Scientist: How does an antibody grip a mostly helical surface where acidic residues, arginines and exposed leucines lie close together? It has to accommodate both charges as well as the greasy side chains between them. The target is IS222, family IS3, from Pasteurellaceae, possibly just one domain of it.

Target sequence: MVKLFTPEYKKQCVDMVLEGKHSVTQVCKMMRVSQSALNRWRRQFLAEQQGITPTAPAISAEQREIQRLRAENEQLRSDNALLKKVSAFLLEKS

Starting antibody Fv: VH: QVQLQESGPGLVKPSQTLSLTCSFSGFSLTTRGVGVGWIRQPSGKGLEWLAHINSRDRKNYNPSLKSRLTISKDTSKNQVSLKITSVTAADTAVYFCAHLDALVNSFSYWGQGTLVTVSS VL: DIQMTQSTSSLSASVGDRVTITCRASQSVDLDLNWYQQKPGKAVKLLIYYTDFLQSGVPSRFSGSGSGTDYTLTISSLQQEDFATYFCQQGNDYPWTFGQGTKLEIK

Co-folded model of the target and the binder:
Amino acid sequence: MVKLFTPEYKKQCVDMVLEGKHSVTQVCKMMRVSQSALNRWRRQFLAEQQGITPTAPAISAEQREIQRLRAENEQLRSDNALLKKVSAFLLEKS
Amino acid sequence: QVQLQESGPGLVKPSQTLSLTCSFSGFSLTTRGVGVGWIRQPSGKGLEWLAHINSRDRKNYNPSLKSRLTISKDTSKNQVSLKITSVTAADTAVYFCAHLDALVNSFSYWGQGTLVTVSS
Amino acid sequence: DIQMTQSTSSLSASVGDRVTITCRASQSVDLDLNWYQQKPGKAVKLLIYYTDFLQSGVPSRFSGSGSGTDYTLTISSLQQEDFATYFCQQGNDYPWTFGQGTKLEIK
Repeated sequence: MVKLFTPEYKKQCVDMVLEGKHSVTQVCKMMRVSQSALNRWRRQFLAEQQGITPTAPAISAEQREIQRLRAENEQLRSDNALLKKVSAFLLEKS
Repeated sequence: QVQLQESGPGLVKPSQTLSLTCSFSGFSLTTRGVGVGWIRQPSGKGLEWLAHINSRDRKNYNPSLKSRLTISKDTSKNQVSLKITSVTAADTAVYFCAHLDALVNSFSYWGQGTLVTVSS
Repeated sequence: DIQMTQSTSSLSASVGDRVTITCRASQSVDLDLNWYQQKPGKAVKLLIYYTDFLQSGVPSRFSGSGSGTDYTLTISSLQQEDFATYFCQQGNDYPWTFGQGTKLEIK
């Protein structure tokens, strides 16, 4: 069966590794995730810590906020372009 | 720039306690996922992990030596200490301290090492 | 305990050669594998962490690969300063263990 994990759950697993109380194997058992899944999340988190914004939903809070702001900025730019076109059209008809 | 330096007695008699200090700069033992570890290397032999401690005072010891090892830190002095009790000739080695990155379980930066000889 | 085996204890090569050093774990270490360089009288240097990430300041001619139990360190074009002993280390389970080392000699 395929399980889908939220970015928040992935971060919880990575945080358990960072805490240093449990081995990677123990974290996998406790959180009921495969080692391959946890390894992908650790690699993604490592890249995010180096300032790389992923194409998939980010695990780190900082990169999640960057993704949110970029999406909002693109939406605002699109809205502004549309408003400029509409305004120009209306001025032309007047 | 990250730097670590080991200091120790050089020569220790059998049955005594070996005390080592790691002084470091360029990072603080206050950052999550950061730690300091100890690794030793007997002459002409491989590397053996001994212990490490992180910023949250989580301690991990090599089980084969756990009864004889004590690791501690002094965050304000940027120092980590290791004690090994009841030493024998088998404890003769170069002792390294190293910066630990807990996300990837690697020793990112190492000191030059200090030789400790256990002899009568 | 997870045993780390480097089957070749000594390897000779010429400057410019492509060199591969192997490391085998007694059980899966699942990408928790690091590579270190040791030169006589020098501090040990981390080269590659977490299988294939290059440590800051390490030349791009060094690379790592592997999965499960089998891992490799590759030097794409050997330089004279690469004469050293290379160790692998696993961080998957305690005690963390090192391979016995592979001494690279420049011919």

Colleague: None of these binders has been made or assayed, so the structures and binding effects are all predictions. Numbering is sequential along each chain, with binder residues marked VH or VL. Each design builds on the best so far, the incumbent, and is compared with it.

Scientist: Take A to W at position 102 of VH, in CDR-H3. The alanine only grazes target V17 and L18.

Colleague: Predicted binding is unchanged, so alanine stays. Tryptophan rests against target G20, while VH R32 and N54 shift their contacts along the target. The rearrangement may give up as much as it gains.

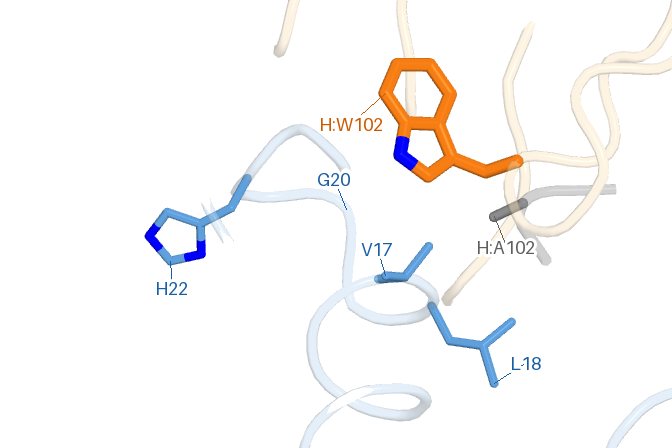
VH A to W at position 102 near target V17, L18 and G20, with the old side chain gray, the new one orange and target residues blue. Throughout, dashed lines are the polar contacts of just the one model drawn; some don't hold up in repeat predictions, and the text doesn't count them.

Scientist: What about L to Y at position 103 of VH? This CDR-H3 leucine nestles among target L18, R42, F45 and L46, and its backbone hydrogen-bonds to R42.

Colleague: The predicted effect is negative, and leucine is kept. The variant cannot be placed reliably, so I can only infer that tyrosine is too long for this largely hydrophobic spot.

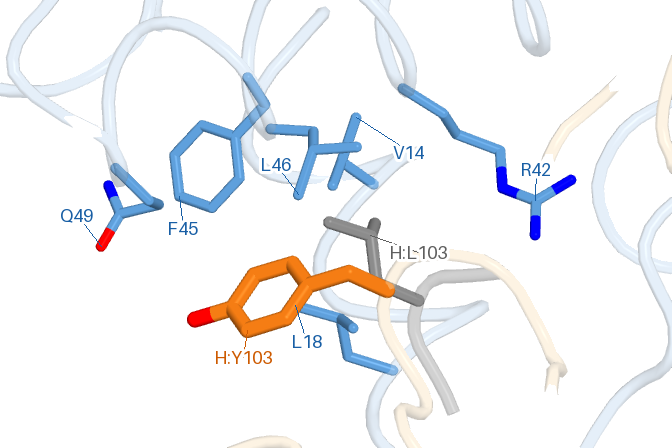
VH L to Y at position 103, among target L18, R42, F45 and L46.

Scientist: Now pair R to D at position 56 of VH with Y to K at position 49 of VL. The CDR-H2 arginine forms a salt bridge with target E19. The framework tyrosine lies against target L46 and hydrogen-bonds to Q50.

Colleague: Together they leave predicted binding about the same, and neither is adopted. Both new residues make only glancing contact, and VH R58 loses its bridge to target E19, while VL F53 gains packing on target A47. The contacts don't explain why those losses cost so little.

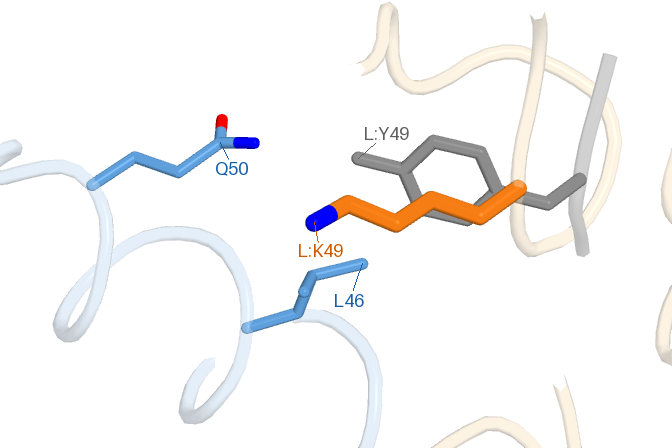
VL Y to K at position 49, beside target L46 and Q50.

Scientist: And R to F at position 32 of VH, in CDR-H1? The arginine meets target D15 through packing, a salt bridge and a hydrogen bond to its backbone, with target K11 nearby.

Colleague: That is predicted to improve binding, and the design becomes the incumbent. Phenylalanine spreads over target D15, L18 and E19, and VH A102 now packs against L18 too. Covering the leucine and removing a positive charge near K11 probably outweigh the lost bridge. Even acidic side chains have carbon stems on which a ring can rest.

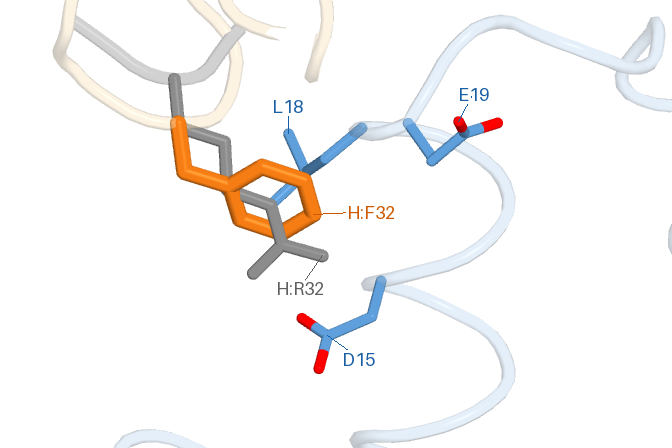
VH R to F at position 32, with target D15, L18 and E19.

Scientist: In CDR-L3, what does N to Y at position 92 of VL do? The asparagine brushes target S23, V24, T25 and Q35.

Colleague: The modelled interaction gets weaker, so asparagine stays. Tyrosine hydrogen-bonds to target T25 and Q35, but the bonds from the VL D30 backbone to target N39 and from VL D93 to target S23 disappear. The large ring may be awkward to accommodate.

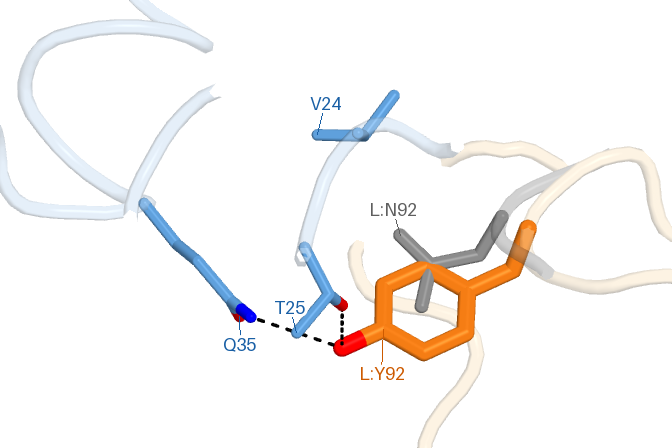
VL N to Y at position 92, near target V24, T25 and Q35.

Scientist: Consider R to N at position 56 of VH. In this incumbent, the arginine hardly reaches target E19.

Colleague: Predicted binding is reduced, and arginine remains. Asparagine adds a hydrogen bond to the backbone of target E19, so the contacts offer no clear reason for the decline.

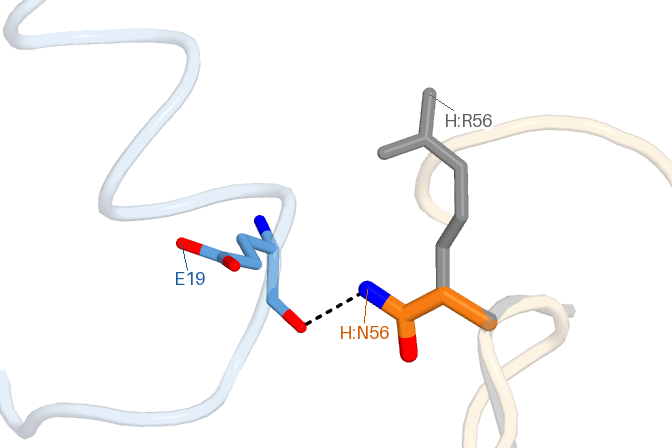
VH R to N at position 56, beside target E19.

Scientist: Suppose L to H at position 103 of VH comes with D to H at position 30 of VL. The leucine sits among target L18, R42, F45 and L46. The CDR-L1 aspartate touches target Q35, and its backbone bonds to N39.

Colleague: The predicted effect is neutral, so the incumbent stands. VH H103 keeps the backbone bond and packing with target L18 and F45, but loses packing with R42 and L46. VL H30 keeps only the Q35 contact. New hydrogen bonds from VL N92 and D93 to the target's V24 and T25 stretch may compensate, though neither histidine can be judged alone.

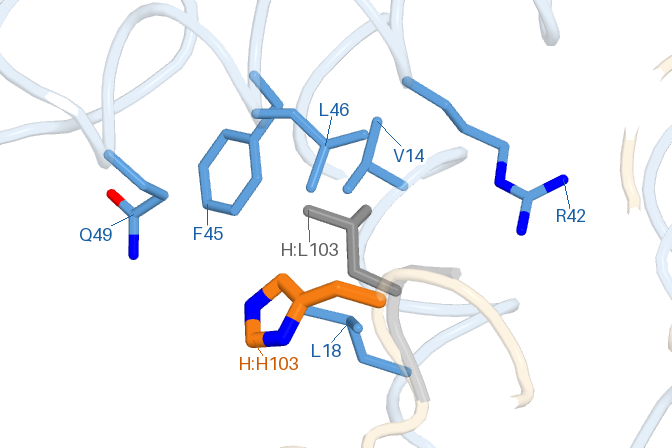
VH L to H at position 103, among target L18, R42, F45 and L46.

Scientist: How about Y to H at position 50 of VL, in CDR-L2? Tyrosine hydrogen-bonds to target N39 and leans on R42 and R43.

Colleague: This substitution is predicted to stabilize the complex and is carried forward. Histidine packs against target N39 and R43, with a backbone hydrogen bond to R43. VL D30 also gains a bond to target Q35, and VL N92 one to T25. The smaller ring plausibly lets the neighbouring loops settle closer.

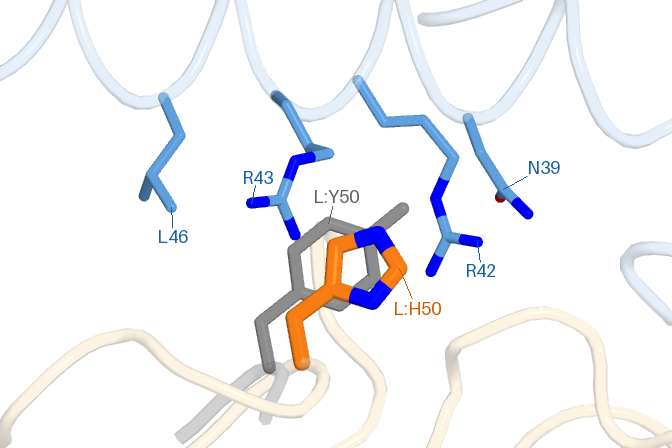
VL Y to H at position 50, with target N39, R42 and R43.

Scientist: What happens with D to Y at position 32 of VL? That CDR-L1 aspartate makes a salt bridge with target R42.

Colleague: Predicted binding is sharply reduced, and aspartate is retained. No dependable bound structure emerges. The likely trouble is that target R42 loses its charge partner and faces a bulky ring instead.

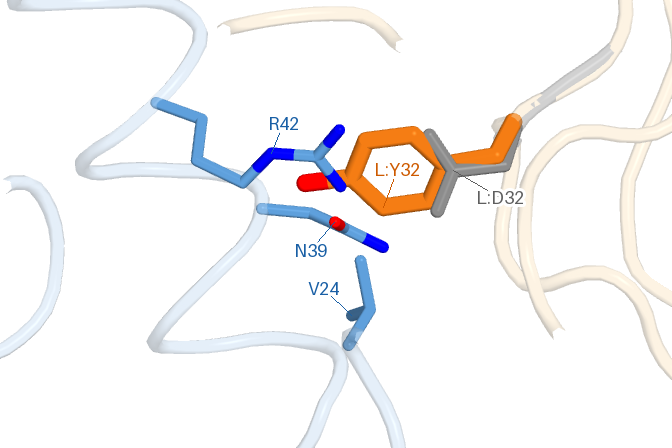
VL D to Y at position 32, overlaid on the earlier design's pose near target V24, N39 and R42.

Scientist: And Y to S at position 94 of VL, where the CDR-L3 tyrosine rests on target S23?

Colleague: The modelled interaction is about as strong as before, and tyrosine stays. Serine makes no lasting contact, and VL N92 and D93 lose hydrogen bonds to target T25 and S23, respectively. These contacts seem to contribute little.

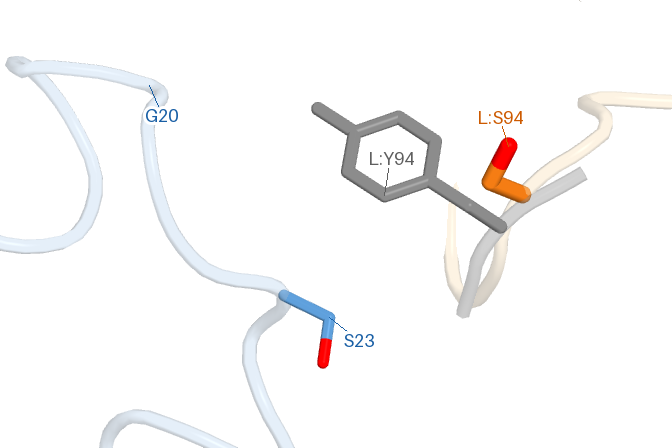
VL Y to S at position 94, near target G20 and S23.

Scientist: Take R to V at position 58 of VH with F to Y at position 53 of VL. The CDR-H2 arginine bridges to target E19 and lies against G20 and K21. The CDR-L2 phenylalanine covers target R43 and L46.

Colleague: Predicted binding is improved, and both enter the incumbent. Valine packs against target K21, while tyrosine keeps the phenylalanine's contacts. Relieving repulsion with K21 may be worth more than the salt bridge, but the tyrosine could also contribute, and this design cannot separate them.

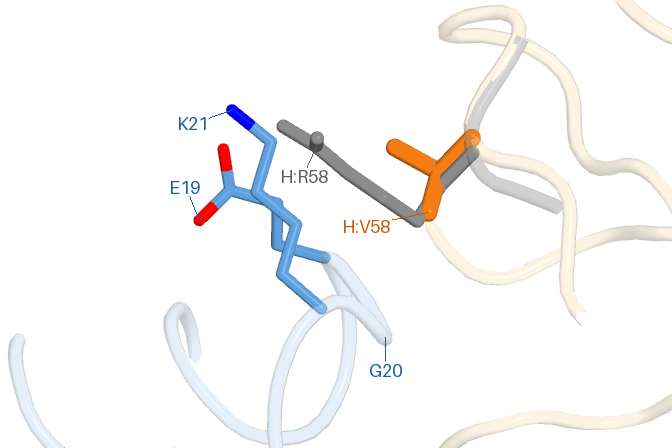
VH R to V at position 58, beside target E19, G20 and K21.

Scientist: What of N to I at position 92 of VL? The asparagine now hydrogen-bonds to target T25.

Colleague: No real change in binding is predicted, so asparagine is kept. Isoleucine packs against target V24 and Q35, and its backbone bonds to V24 and T25, while VL Y49 loses its packing with target L46. The gains and losses may simply cancel.

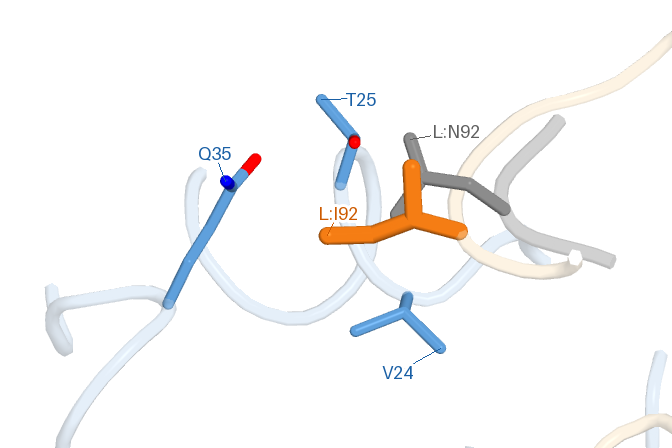
VL N to I at position 92, with target V24, T25 and Q35.

Scientist: In CDR-H2, how does N to L at position 60 of VH fare? The asparagine hydrogen-bonds to the backbone of target G20.

Colleague: Predicted binding holds level, and the incumbent stays. Leucine only skims G20. The lost bond was probably worth little, as often happens when water can serve as an alternative partner.

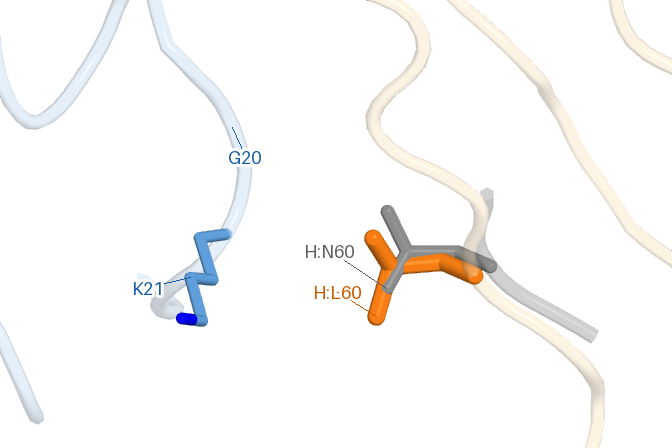
VH N to L at position 60, near target G20 and K21.

Scientist: Combine G to V at position 33 of VH with H to E at position 50 of VL. The CDR-H1 glycine scarcely meets target L18. The histidine packs against target N39 and R43 and hydrogen-bonds to R42 and R43.

Colleague: The pair is predicted to destabilize the complex severely and is dropped. Valine reaches target L18, but VH F32 loses its packing with D15. Glutamate keeps only the backbone bond to target R43 and forms no salt bridge, despite the two arginines nearby. Losing the histidine's contacts, crowding CDR-H1, or both could be responsible.

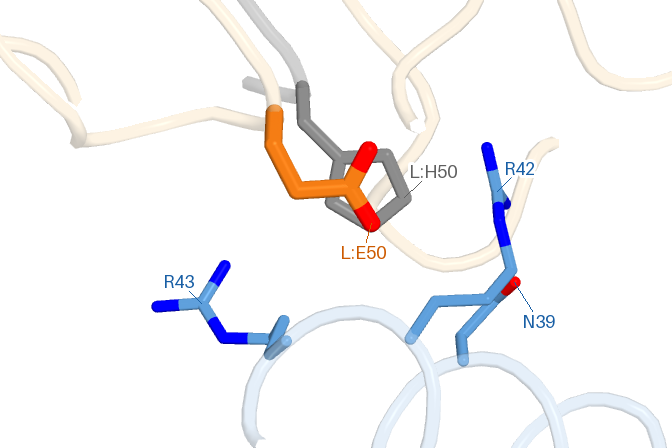
VL H to E at position 50, beside target N39, R42 and R43.

Scientist: What about D to N at position 30 of VL? The aspartate packs and hydrogen-bonds with target Q35, and its backbone bonds to N39.

Colleague: Predicted binding is essentially unchanged, leaving aspartate in place. Asparagine reproduces those contacts, which suggests that the negative charge is dispensable here.

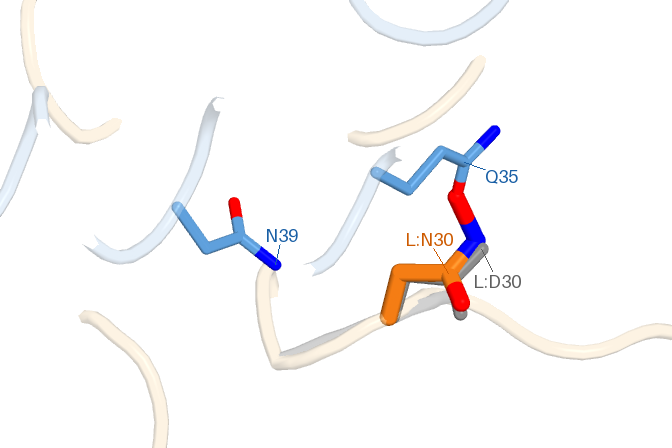
VL D to N at position 30, with target Q35 and N39.

Scientist: How does N to Y at position 92 of VL behave in the present incumbent, where asparagine bonds to target T25?

Colleague: It is again predicted to impair binding and is not kept. Tyrosine bonds to target T25 and Q35 and packs against Q35. No neighbouring bonds vanish this time, so their earlier loss cannot be the whole explanation. Since isoleucine is tolerated, I suspect the ring's size, though the contacts don't show it.

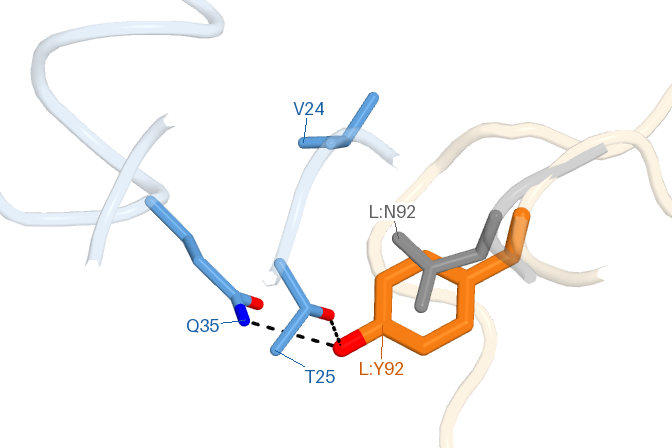
VL N to Y at position 92, beside target V24, T25 and Q35.

Scientist: Consider V to E at position 104 of VH with Y to F at position 49 of VL. The CDR-H3 valine lightly touches target R42 and L46, and the tyrosine rests on L46.

Colleague: The predicted effect is strongly negative, so both are left out. The bound arrangement is too uncertain to describe. Burying a charge beside target L46 is a plausible cause, especially as lysine at VL 49 is tolerated in another pair, but neither substitution is isolated.

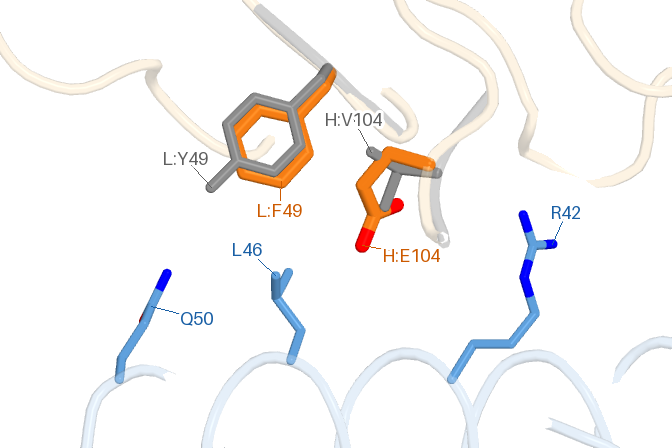
VH V to E at position 104 and VL Y to F at position 49, overlaid on the earlier design's pose near target R42, L46 and Q50.

Scientist: And Y to F at position 94 of VL? Here the tyrosine just brushes target G20 and S23.

Colleague: The modelled interaction is neither stronger nor weaker, and tyrosine stays. Phenylalanine packs against target S23, VL N92 gains a backbone bond with target V24, and VL Y49 loses packing with target L46. With serine also tolerated, this position seems permissive.

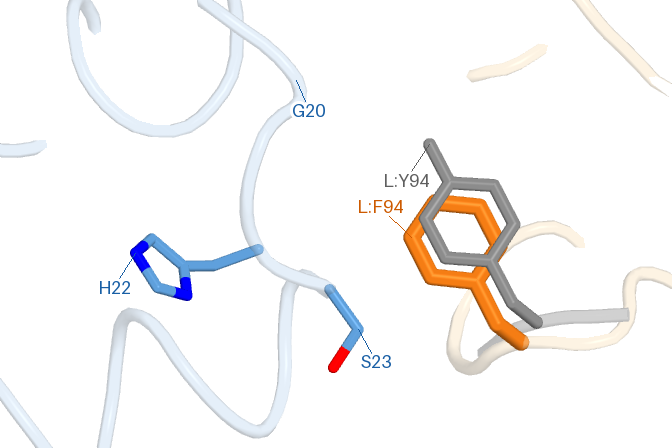
VL Y to F at position 94, near target G20, H22 and S23.

Scientist: Which design comes out best overall?

Colleague: The one carrying VH F32 and V58 with VL H50 and Y53. Its predicted binding is greatly improved over the start, and its interface is modelled with confidence.

Its sequence is: VH: QVQLQESGPGLVKPSQTLSLTCSFSGFSLTTFGVGVGWIRQPSGKGLEWLAHINSRDVKNYNPSLKSRLTISKDTSKNQVSLKITSVTAADTAVYFCAHLDALVNSFSYWGQGTLVTVSS VL: DIQMTQSTSSLSASVGDRVTITCRASQSVDLDLNWYQQKPGKAVKLLIYHTDYLQSGVPSRFSGSGSGTDYTLTISSLQQEDFATYFCQQGNDYPWTFGQGTKLEIK

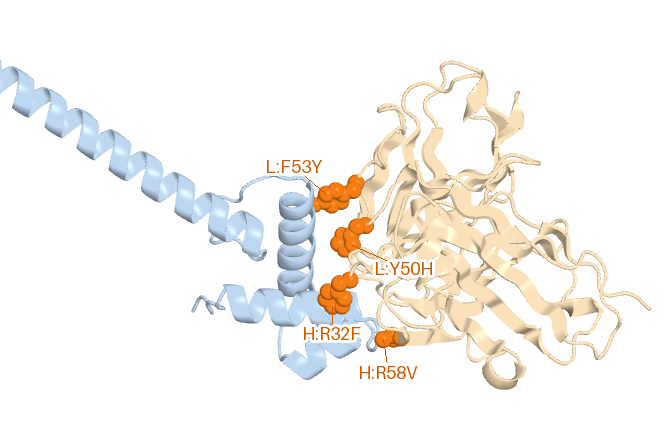
The whole final complex, with the target pale blue, the binder pale orange and side chains that differ from the start as orange spheres.

Scientist: So what does this target want from a binder?

Colleague: The predictions favor hydrophobic cover for target L18, F45 and L46, supplied by leucine at VH 103 and aromatic rings at VH 32 and VL 53. Around target R42 and R43, they favor aspartate at VL 32 and a compact, polar ring at VL 50. VL D52 also bridges to R43, though it is never varied. Near target K11 and K21, uncharged side chains at VH 32 and, less certainly, VH 58 appear preferable to arginine.

VH 60 and VL 30 and 94 allow some latitude. The predictions argue against tyrosine at VH 103, VL 32 or VL 92, and against asparagine at VH 56. Glutamate at VH 104 or VL 50 is suspect, although each appears only in a pair. An added hydrogen bond or a nearby opposite charge is not enough by itself to improve predicted binding.